# Tuning a nanobody against a DRBM domain-containing protein

The target is a DRBM domain-containing protein from Pleocyemata.

Target sequence: MKAESNFPFQSTEPVKVPNPAKQVPEGAASMHPVMVLHQMKPGLLYNTNQTTRDNKSFFTVTADIDGKEFSGKGTNVKKAKFFLANTAILGLYGVESTFEISA

Starting nanobody, numbered sequentially: QVQLQESGGGLVQAGGSLRLSCAASGSIDYIYRMGWYRQAPGKQRELVAVIDSGVIYYADSVKGRFTISRDNAKNTVYLQMDSLRPEDTAVYYCNAILYEDPYKRYWGQGTQVTVSS

Modelled complex:
């Protein structure tokens, strides 16, 4: 049969060192989304692109996570990363963030 | 600033369908995320479905029965609710987050959905 290139996939033992310590943190919905993402994916690399239009800077941040590309856009890099992380933790971990900057 | 207007709620028999709509209007530059939440009497508000540019997410209790979709040109989000059950009875709220302020959530006034046996 062919299919051997496959990215075989078949270890009878699925234990390539899953990351048990990378469980979603308790209370993740109330944590800053970038912190949640960092705990789940330490060392994540971001790509940043800046566009200027009408005297205003806009930033797009992207990252590849588990084979998927996520992006965020904002008026500064911090907001763009927030949106990227907010989308990623929802899509990857089912965390709908309610984080607010405390008053 | 931004106002959310829900429509499409009502009374329906179990097994039936409803389609909710929520249109955002006002000073809108770009909507990052829209979603639907619901609150039944005596219960906490719960997430139903959320859509943004990278993700669609459903609560487990509605997966396979509800479908969220979005028309970015109209700043409108929809929730198609099929195979409705009495447990889906609640006030459904539309929610939006704009890219200008990630920490501010906009809410509609809610629309009642009642599913009778």
């Amino acid at each position: 049969m062919k299919a051997e290139s496959n990215f075989p996939f078949q270890s009878t033992e699925p234990v390539k060192v899953p990351n048990p310590a990378k469980q979603v943190p308790e209370g993740a919905a109330s944590m800053h989304p970038v912190m949640v993402l960092h705990q789940m994916k330490p060392g994540l690399l971001y790509n940043t692109n800046q566009t200027t239009r009408d005297n205003k800077s806009f930033f797009t941040v992207t990252a590849d996570i588990d084979g998927k590309e996520f992006s965020g856009k904002g008026t500064n890099v911090k907001k763009a990363k927030f949106f990227l992380a907010n989308t990623a933790i929802l899509g990857l971990y089912g965390v709908e963030s309610t984080f607010e900057i405390s008053a | 600033q931004v106002q959310l207007q829900e429509s499409g709620g009502g009374l329906v028999q179990a097994g039936g369908s409803l389609r909710l709509s929520c249109a955002a209007s006002g000073s809108i530059d770009y909507i990052y995320r829209m979603g639907w939440y619901r609150q039944a009497p005596g219960k906490q508000r719960e997430l139903v479905a959320v859509i943004d540019s990278g993700v669609i997410y459903y609560a487990d209790s509605v997966k396979g029965r509800f479908t969220i979709s979005r028309d970015n040109a109209k700043n409108t989000v929809y929730l198609q609710m099929d195979s409705l059950r009495p447990e889906d009875t609640a006030v459904y709220y539309c929610n939006a987050i704009l890219y200008e302020d990630p920490y501010k959530r906009y809410w509609g006034q809610g629309t009642q959905v009642t599913v009778s046996s």

All structures and binding changes here were predicted by a model, and none was measured.

Step 1. The change R105->S in the nanobody's CDR3 lowered predicted affinity. Arginine had formed a salt bridge with target E96 and a hydrogen bond to the backbone of target S97. Serine is short and uncharged, so it probably could not replace that link, and the model found no reliable binding mode.

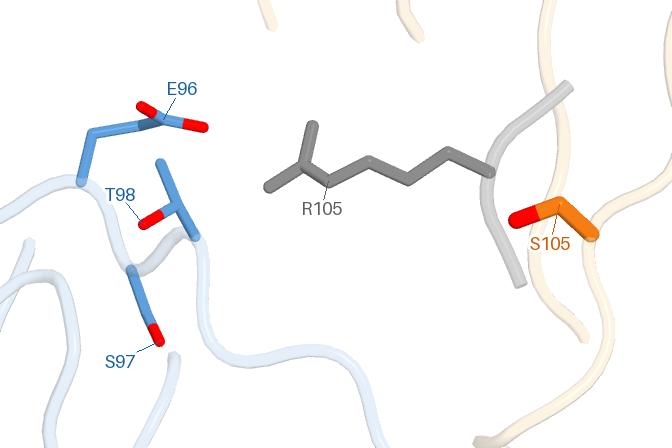
R105->S near target E96, S97 and T98, with the old side chain in gray, the new in orange and target residues in blue. The close-ups each come from a single predicted structure, whose polar contacts are dashed; the text counts only contacts that most of the models share.

Step 2. With D52->H in CDR2, predicted affinity was again lower. Aspartate had rested against T87 on the target's helix and hydrogen-bonded to it. A bulkier ring may fit poorly there, though the modelled complex was too uncertain to tell.

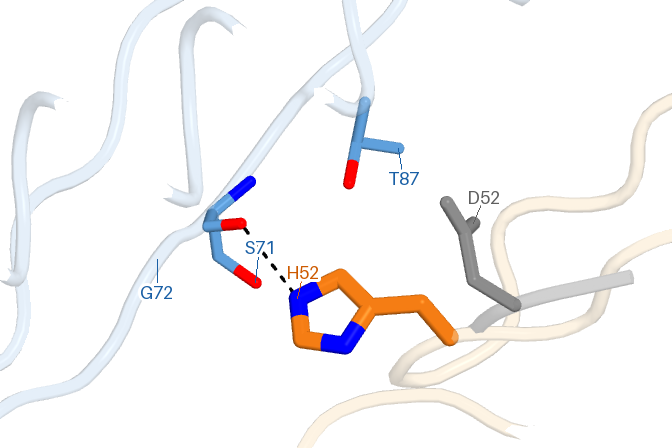
D52->H beside target S71, G72 and T87.

Step 3. Pairing R33->L in CDR1 with Y103->F in CDR3 gave far lower predicted affinity. Arginine had hydrogen-bonded to the backbone of target N86, which a leucine side chain cannot do, while tyrosine had lain against target F82, F99 and I101. No dependable structure emerged, and the blame could not be divided.

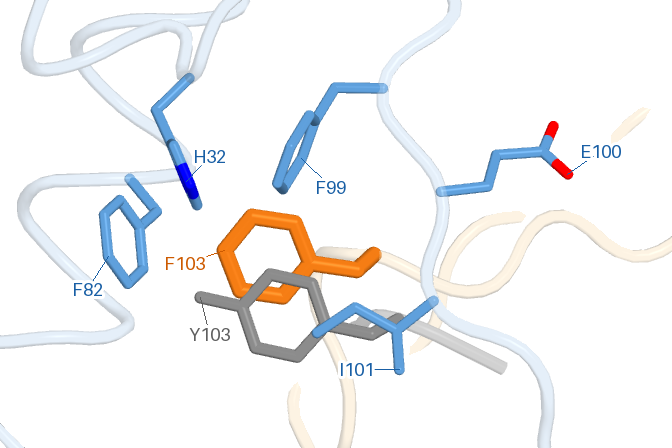
Y103->F with target H32, F82, F99, E100 and I101.

Step 4. E100->S in CDR3 raised predicted affinity and became the current lead. Both residues hydrogen-bonded to target K79 through their own backbone, so the contacts did not explain the gain. Perhaps a small, neutral side chain was simply easier to accommodate.

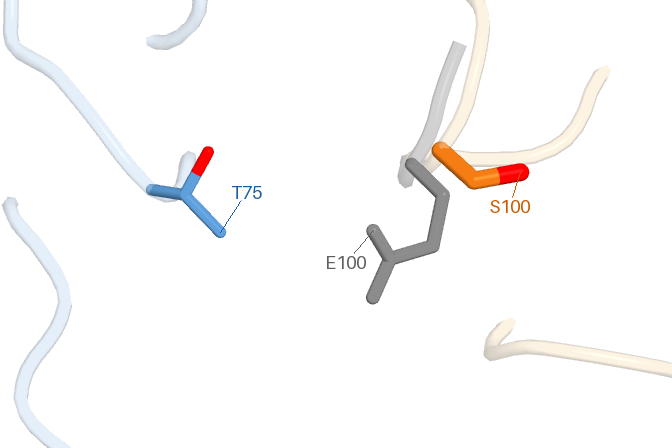
E100->S near target T75.

Step 5. Y103->L left predicted affinity about the same, so the lead stayed. Leucine kept tyrosine's contacts with target F82, F99 and I101 and added target E100, while the nanobody's Y37 settled against target E96. In this design, the largely hydrophobic patch did not seem to require an aromatic ring.

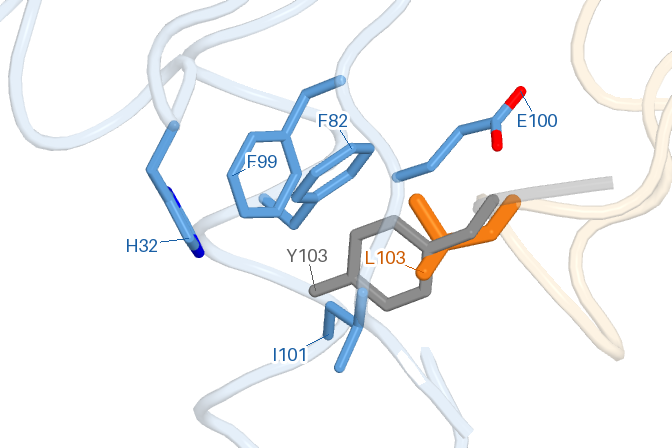
Y103->L among target H32, F82, F99, E100 and I101.

Step 6. Y32->F in CDR1, together with S100->Y, lowered predicted affinity. Y32 had touched and hydrogen-bonded with target F83, N86 and T87, and phenylalanine lacks its hydroxyl. The other change put a large ring where serine's backbone had bonded to target K79. The model could not place this variant with confidence, and either change might have been responsible.

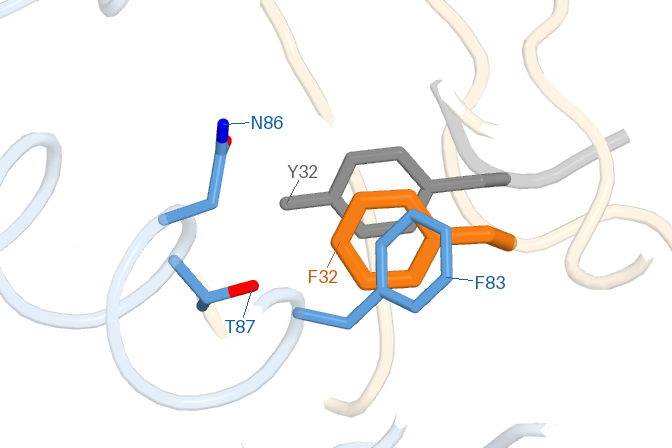
Y32->F next to target F83, N86 and T87.

Step 7. Predicted affinity was higher with Y32->N and the CDR2 change Y57->F, and both were carried forward. Asparagine gave up tyrosine's helix hydrogen bonds, stayed against target F83 and bonded to the backbone of K73 on a target strand. F57 kept the contacts with target L90 and G94. Nearby, the nanobody's Y30 gained target K73 and its R33 gained target F83, while its V55 lost target L90 and G91. The rearrangement around CDR1 was a plausible cause, but neither change was tested alone.

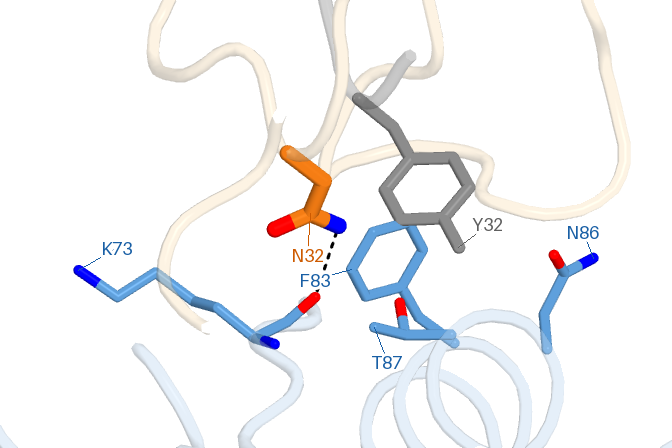
Y32->N with target K73, F83, N86 and T87.

Step 8. I97->M in CDR3 made predicted affinity much lower. Methionine touched target F83, as isoleucine had, but other nanobody residues lost their partners: Y30 left target K73, D52 left target F83, and S53 no longer bonded to target S71. The stiffer, branched isoleucine may have helped keep those loops in position.

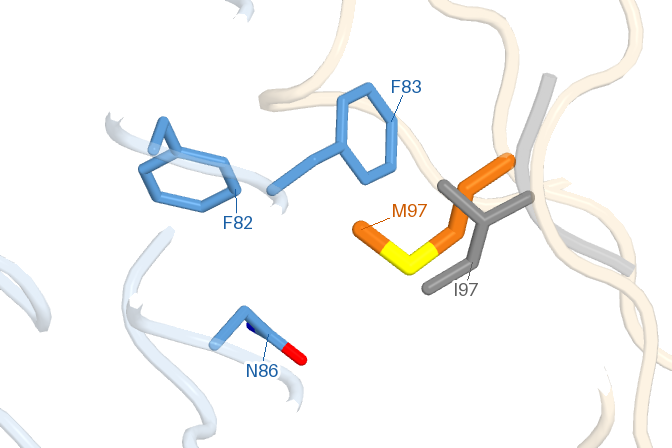
I97->M facing target F82, F83 and N86.

Step 9. Combining N32->V with S100->L brought a large drop in predicted affinity. Valine touched target K73 and F83 but could not make asparagine's bond to the K73 backbone, while leucine kept the backbone bond to target K79. The nanobody shifted, its Y30 trading target K73 for a hydrogen bond to target K56. Losing the polar side chain at 32 may have mattered, though leucine could also have contributed.

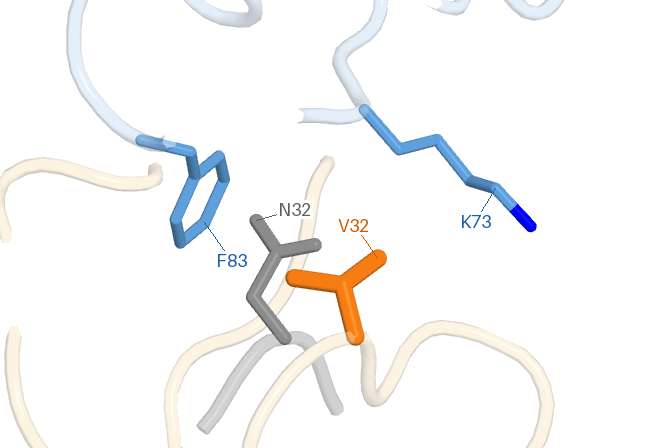
N32->V alongside target K73 and F83.

Step 10. F57->N plus I97->L also sent predicted affinity far lower. Phenylalanine had covered target L90 and G94, a nonpolar surface that asparagine would be expected to suit poorly, and leucine altered the shape of the residue facing target F83. Without a trustworthy complex, the effects could not be separated.

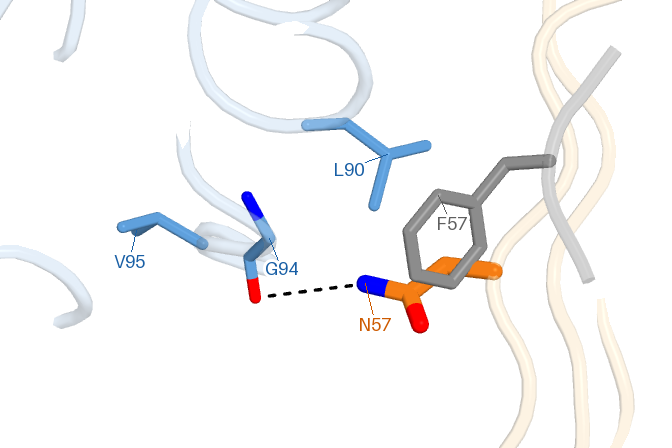
F57->N near target L90, G94 and V95.

Step 11. Y103->F, this time alone, lowered predicted affinity. In the current lead, tyrosine lay against target K79, F82 and I101. Phenylalanine kept F82 and I101 but exchanged K79 for target F99, suggesting that the contact with the lysine had become useful in this design.

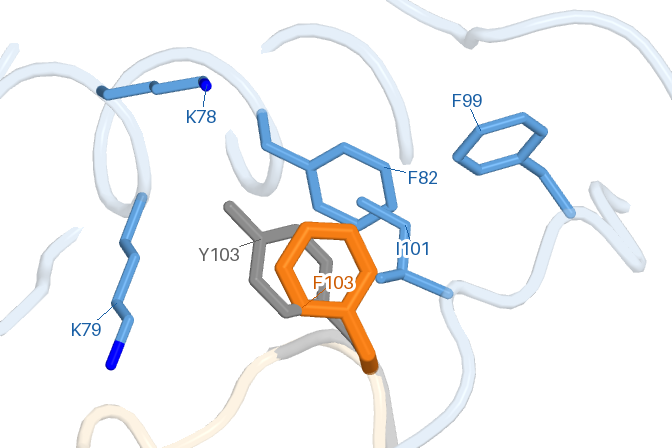
Y103->F with target K78, K79, F82, F99 and I101.

Step 12. Predicted affinity was lower for Y103->V too. The short side chain still reached target F82 and I101 but, like phenylalanine, missed target K79. Leucine had been tolerated on an earlier lead, so the preference here may depend on the surrounding interface.

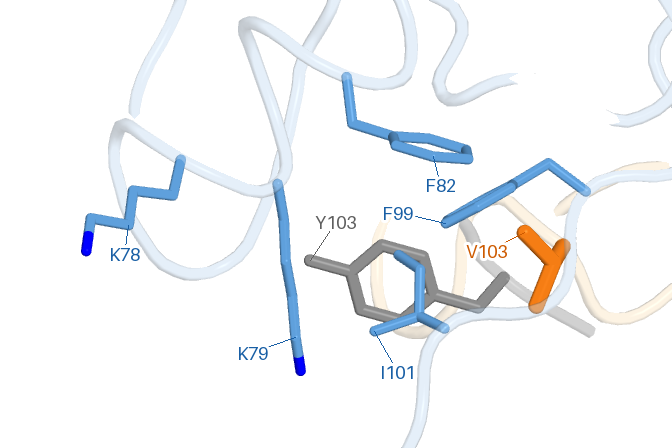
Y103->V amid target K78, K79, F82, F99 and I101.

Step 13. G54->T in CDR2 gave far higher predicted affinity and became the current lead. Glycine had only grazed target E69. Threonine lay along the target strand at E69, F70 and S71, and its backbone hydrogen-bonded to target K68. The nanobody's V55 also regained target G91. This snugger fit apparently outweighed the loss of bonds from nanobody R33 to target T87 and from nanobody S53 to target S71.

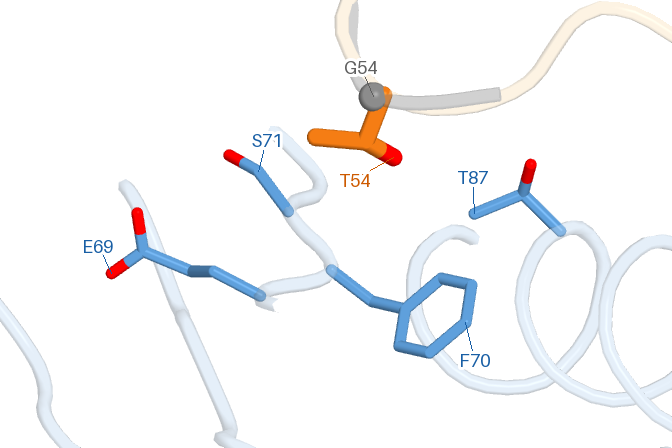
G54->T beside target E69, F70, S71 and T87.

Step 14. With T54->R, predicted affinity fell steeply. Arginine formed a salt bridge with target E69 and still touched target S71, but lost target F70 and the backbone bond to target K68. The nanobody's V55 also slipped off target G91. A compact fit against the strand seemed to matter more than matching charges.

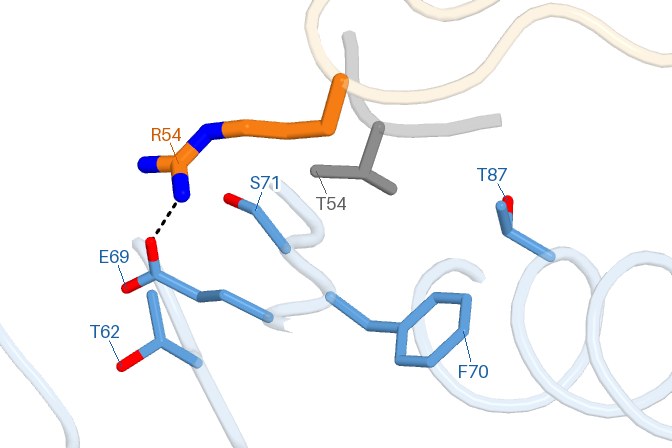
T54->R with target T62, E69, F70, S71 and T87.

Step 15. N32->F and D52->N together left predicted affinity far lower. Phenylalanine touched target F83 and N86 but lacked the bond to the target K73 backbone. N52 kept the hydrogen bond to target T87 and lost target F83. As the nanobody shifted, its R33 gained a salt bridge with target E96, but its D29 and Y30 left target K56 and K73. CDR1's weakened hold on the strands was a likely cost, though neither change could be singled out.

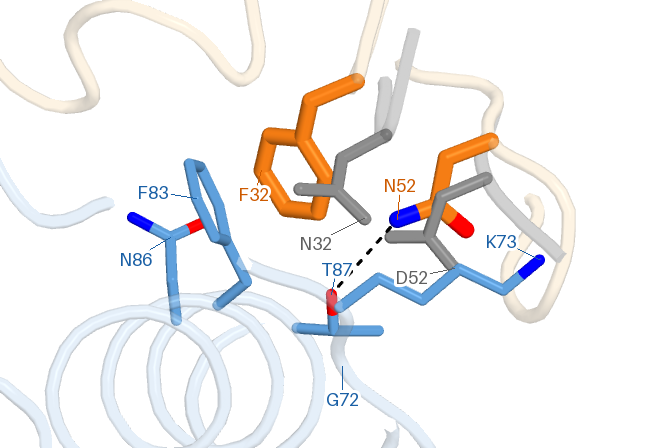
N32->F and D52->N around target G72, K73, F83, N86 and T87.

Step 16. V55->A in CDR2 cut predicted affinity sharply. Valine had sat between strand and helix, touching target F70, T87 and G91, whereas alanine made no consistent contact. The neighbouring T54 also lost its hold on target K68 and E69, so valine probably both filled the gap and steadied the loop.

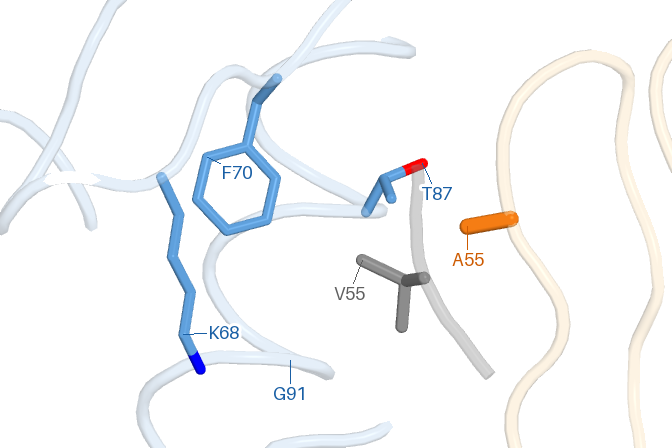
V55->A near target K68, F70, T87 and G91.

Step 17. Predicted affinity was much lower with I97->W. Tryptophan extended beyond target F83 to N86, but the nanobody's D52 lost target F83 and its D29 lost the salt bridge with target K56. As with methionine, a longer side chain appeared to unsettle contacts elsewhere.

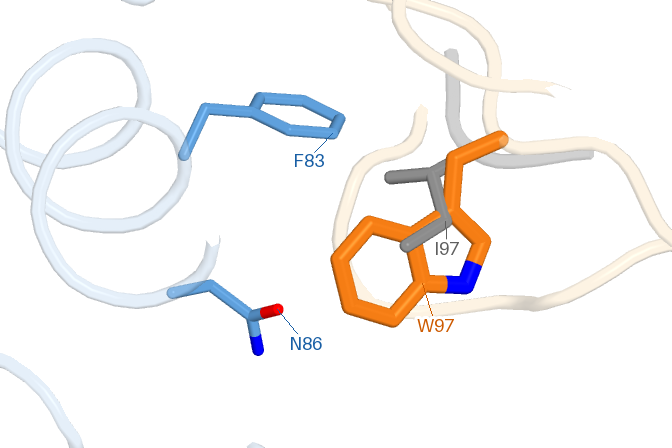
I97->W facing target F83 and N86.

Step 18. Y99->F in CDR3 left predicted affinity essentially unchanged, and the lead kept its tyrosine. Both rings rested on target F58, K73, G74 and T75, which suggested that the hydroxyl added little.

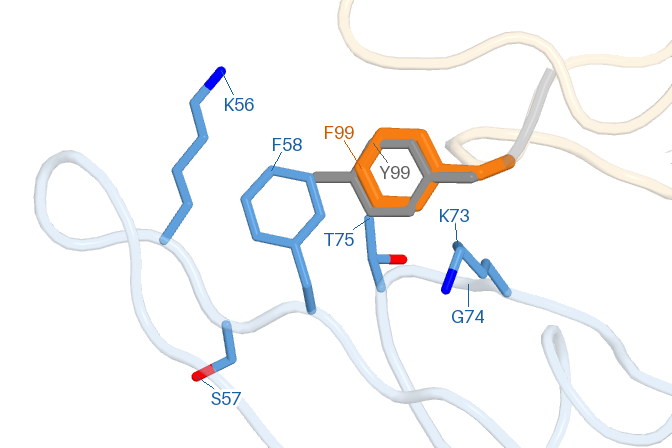
Y99->F with target K56, S57, F58, K73, G74 and T75.

Step 19. V55->K produced far lower predicted affinity. Lysine still touched target F70 and T87 and added a hydrogen bond to the backbone of target E69, but lost target G91. As with alanine, the nanobody's T54 lost its bond to target K68. A long, charged side chain seemed a poor substitute in this small gap.

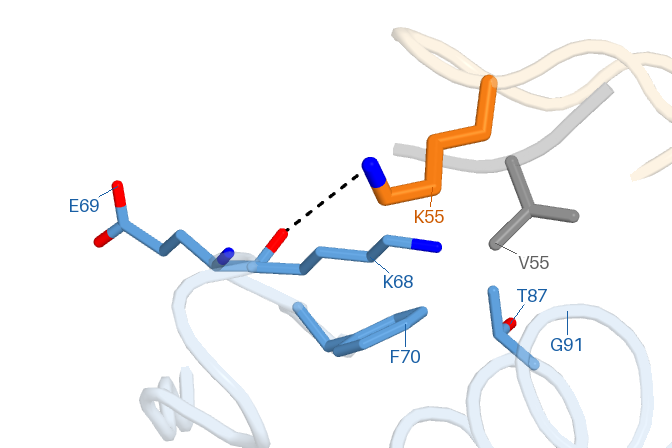
V55->K among target K68, E69, F70, T87 and G91.

The best design came from step 13 and carried Y32->N, G54->T, Y57->F and E100->S. Its modelled interface was confident, and its predicted affinity was far higher than at the start.

Final nanobody: QVQLQESGGGLVQAGGSLRLSCAASGSIDYINRMGWYRQAPGKQRELVAVIDSTVIFYADSVKGRFTISRDNAKNTVYLQMDSLRPEDTAVYYCNAILYSDPYKRYWGQGTQVTVSS

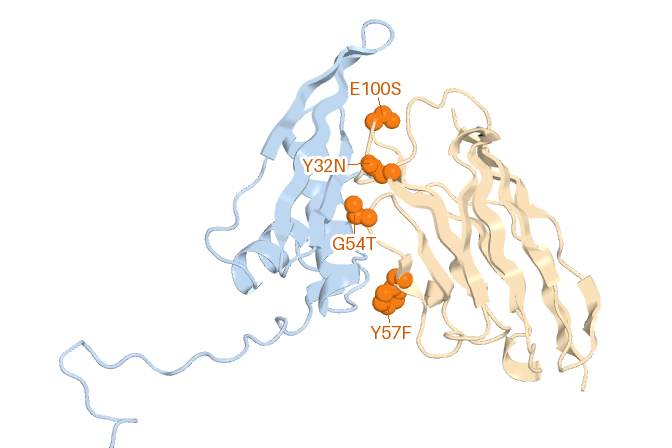
The whole final complex, with the target in pale blue, the nanobody in pale orange and the changed side chains as orange spheres.

For this target, the predictions favor a binder that spans the helix around F83 and T87 and the strands beside it. The clearest preferences are in the nanobody's CDR2: a compact threonine at 54 along the target's K68 to S71 strand, and a small, branched hydrophobic residue at 55. Aspartate at 52 bonds to target T87, and an aromatic ring at 57 covers target L90. In CDR1, a small polar residue at 32 reaches the target K73 backbone, with D29, Y30 and R33 in support, although the evidence for 32 and 57 comes from paired changes. In CDR3, the predictions favor isoleucine at 97, either tyrosine or phenylalanine at 99, serine at 100, tyrosine at 103 and arginine at 105.

They argue against long, charged residues at 54 or 55, shrinking 55 or 105, histidine at 52 and longer side chains at 97. A new salt bridge or hydrogen bond did not rescue predicted affinity when it came at the expense of the close fit along the target's strands.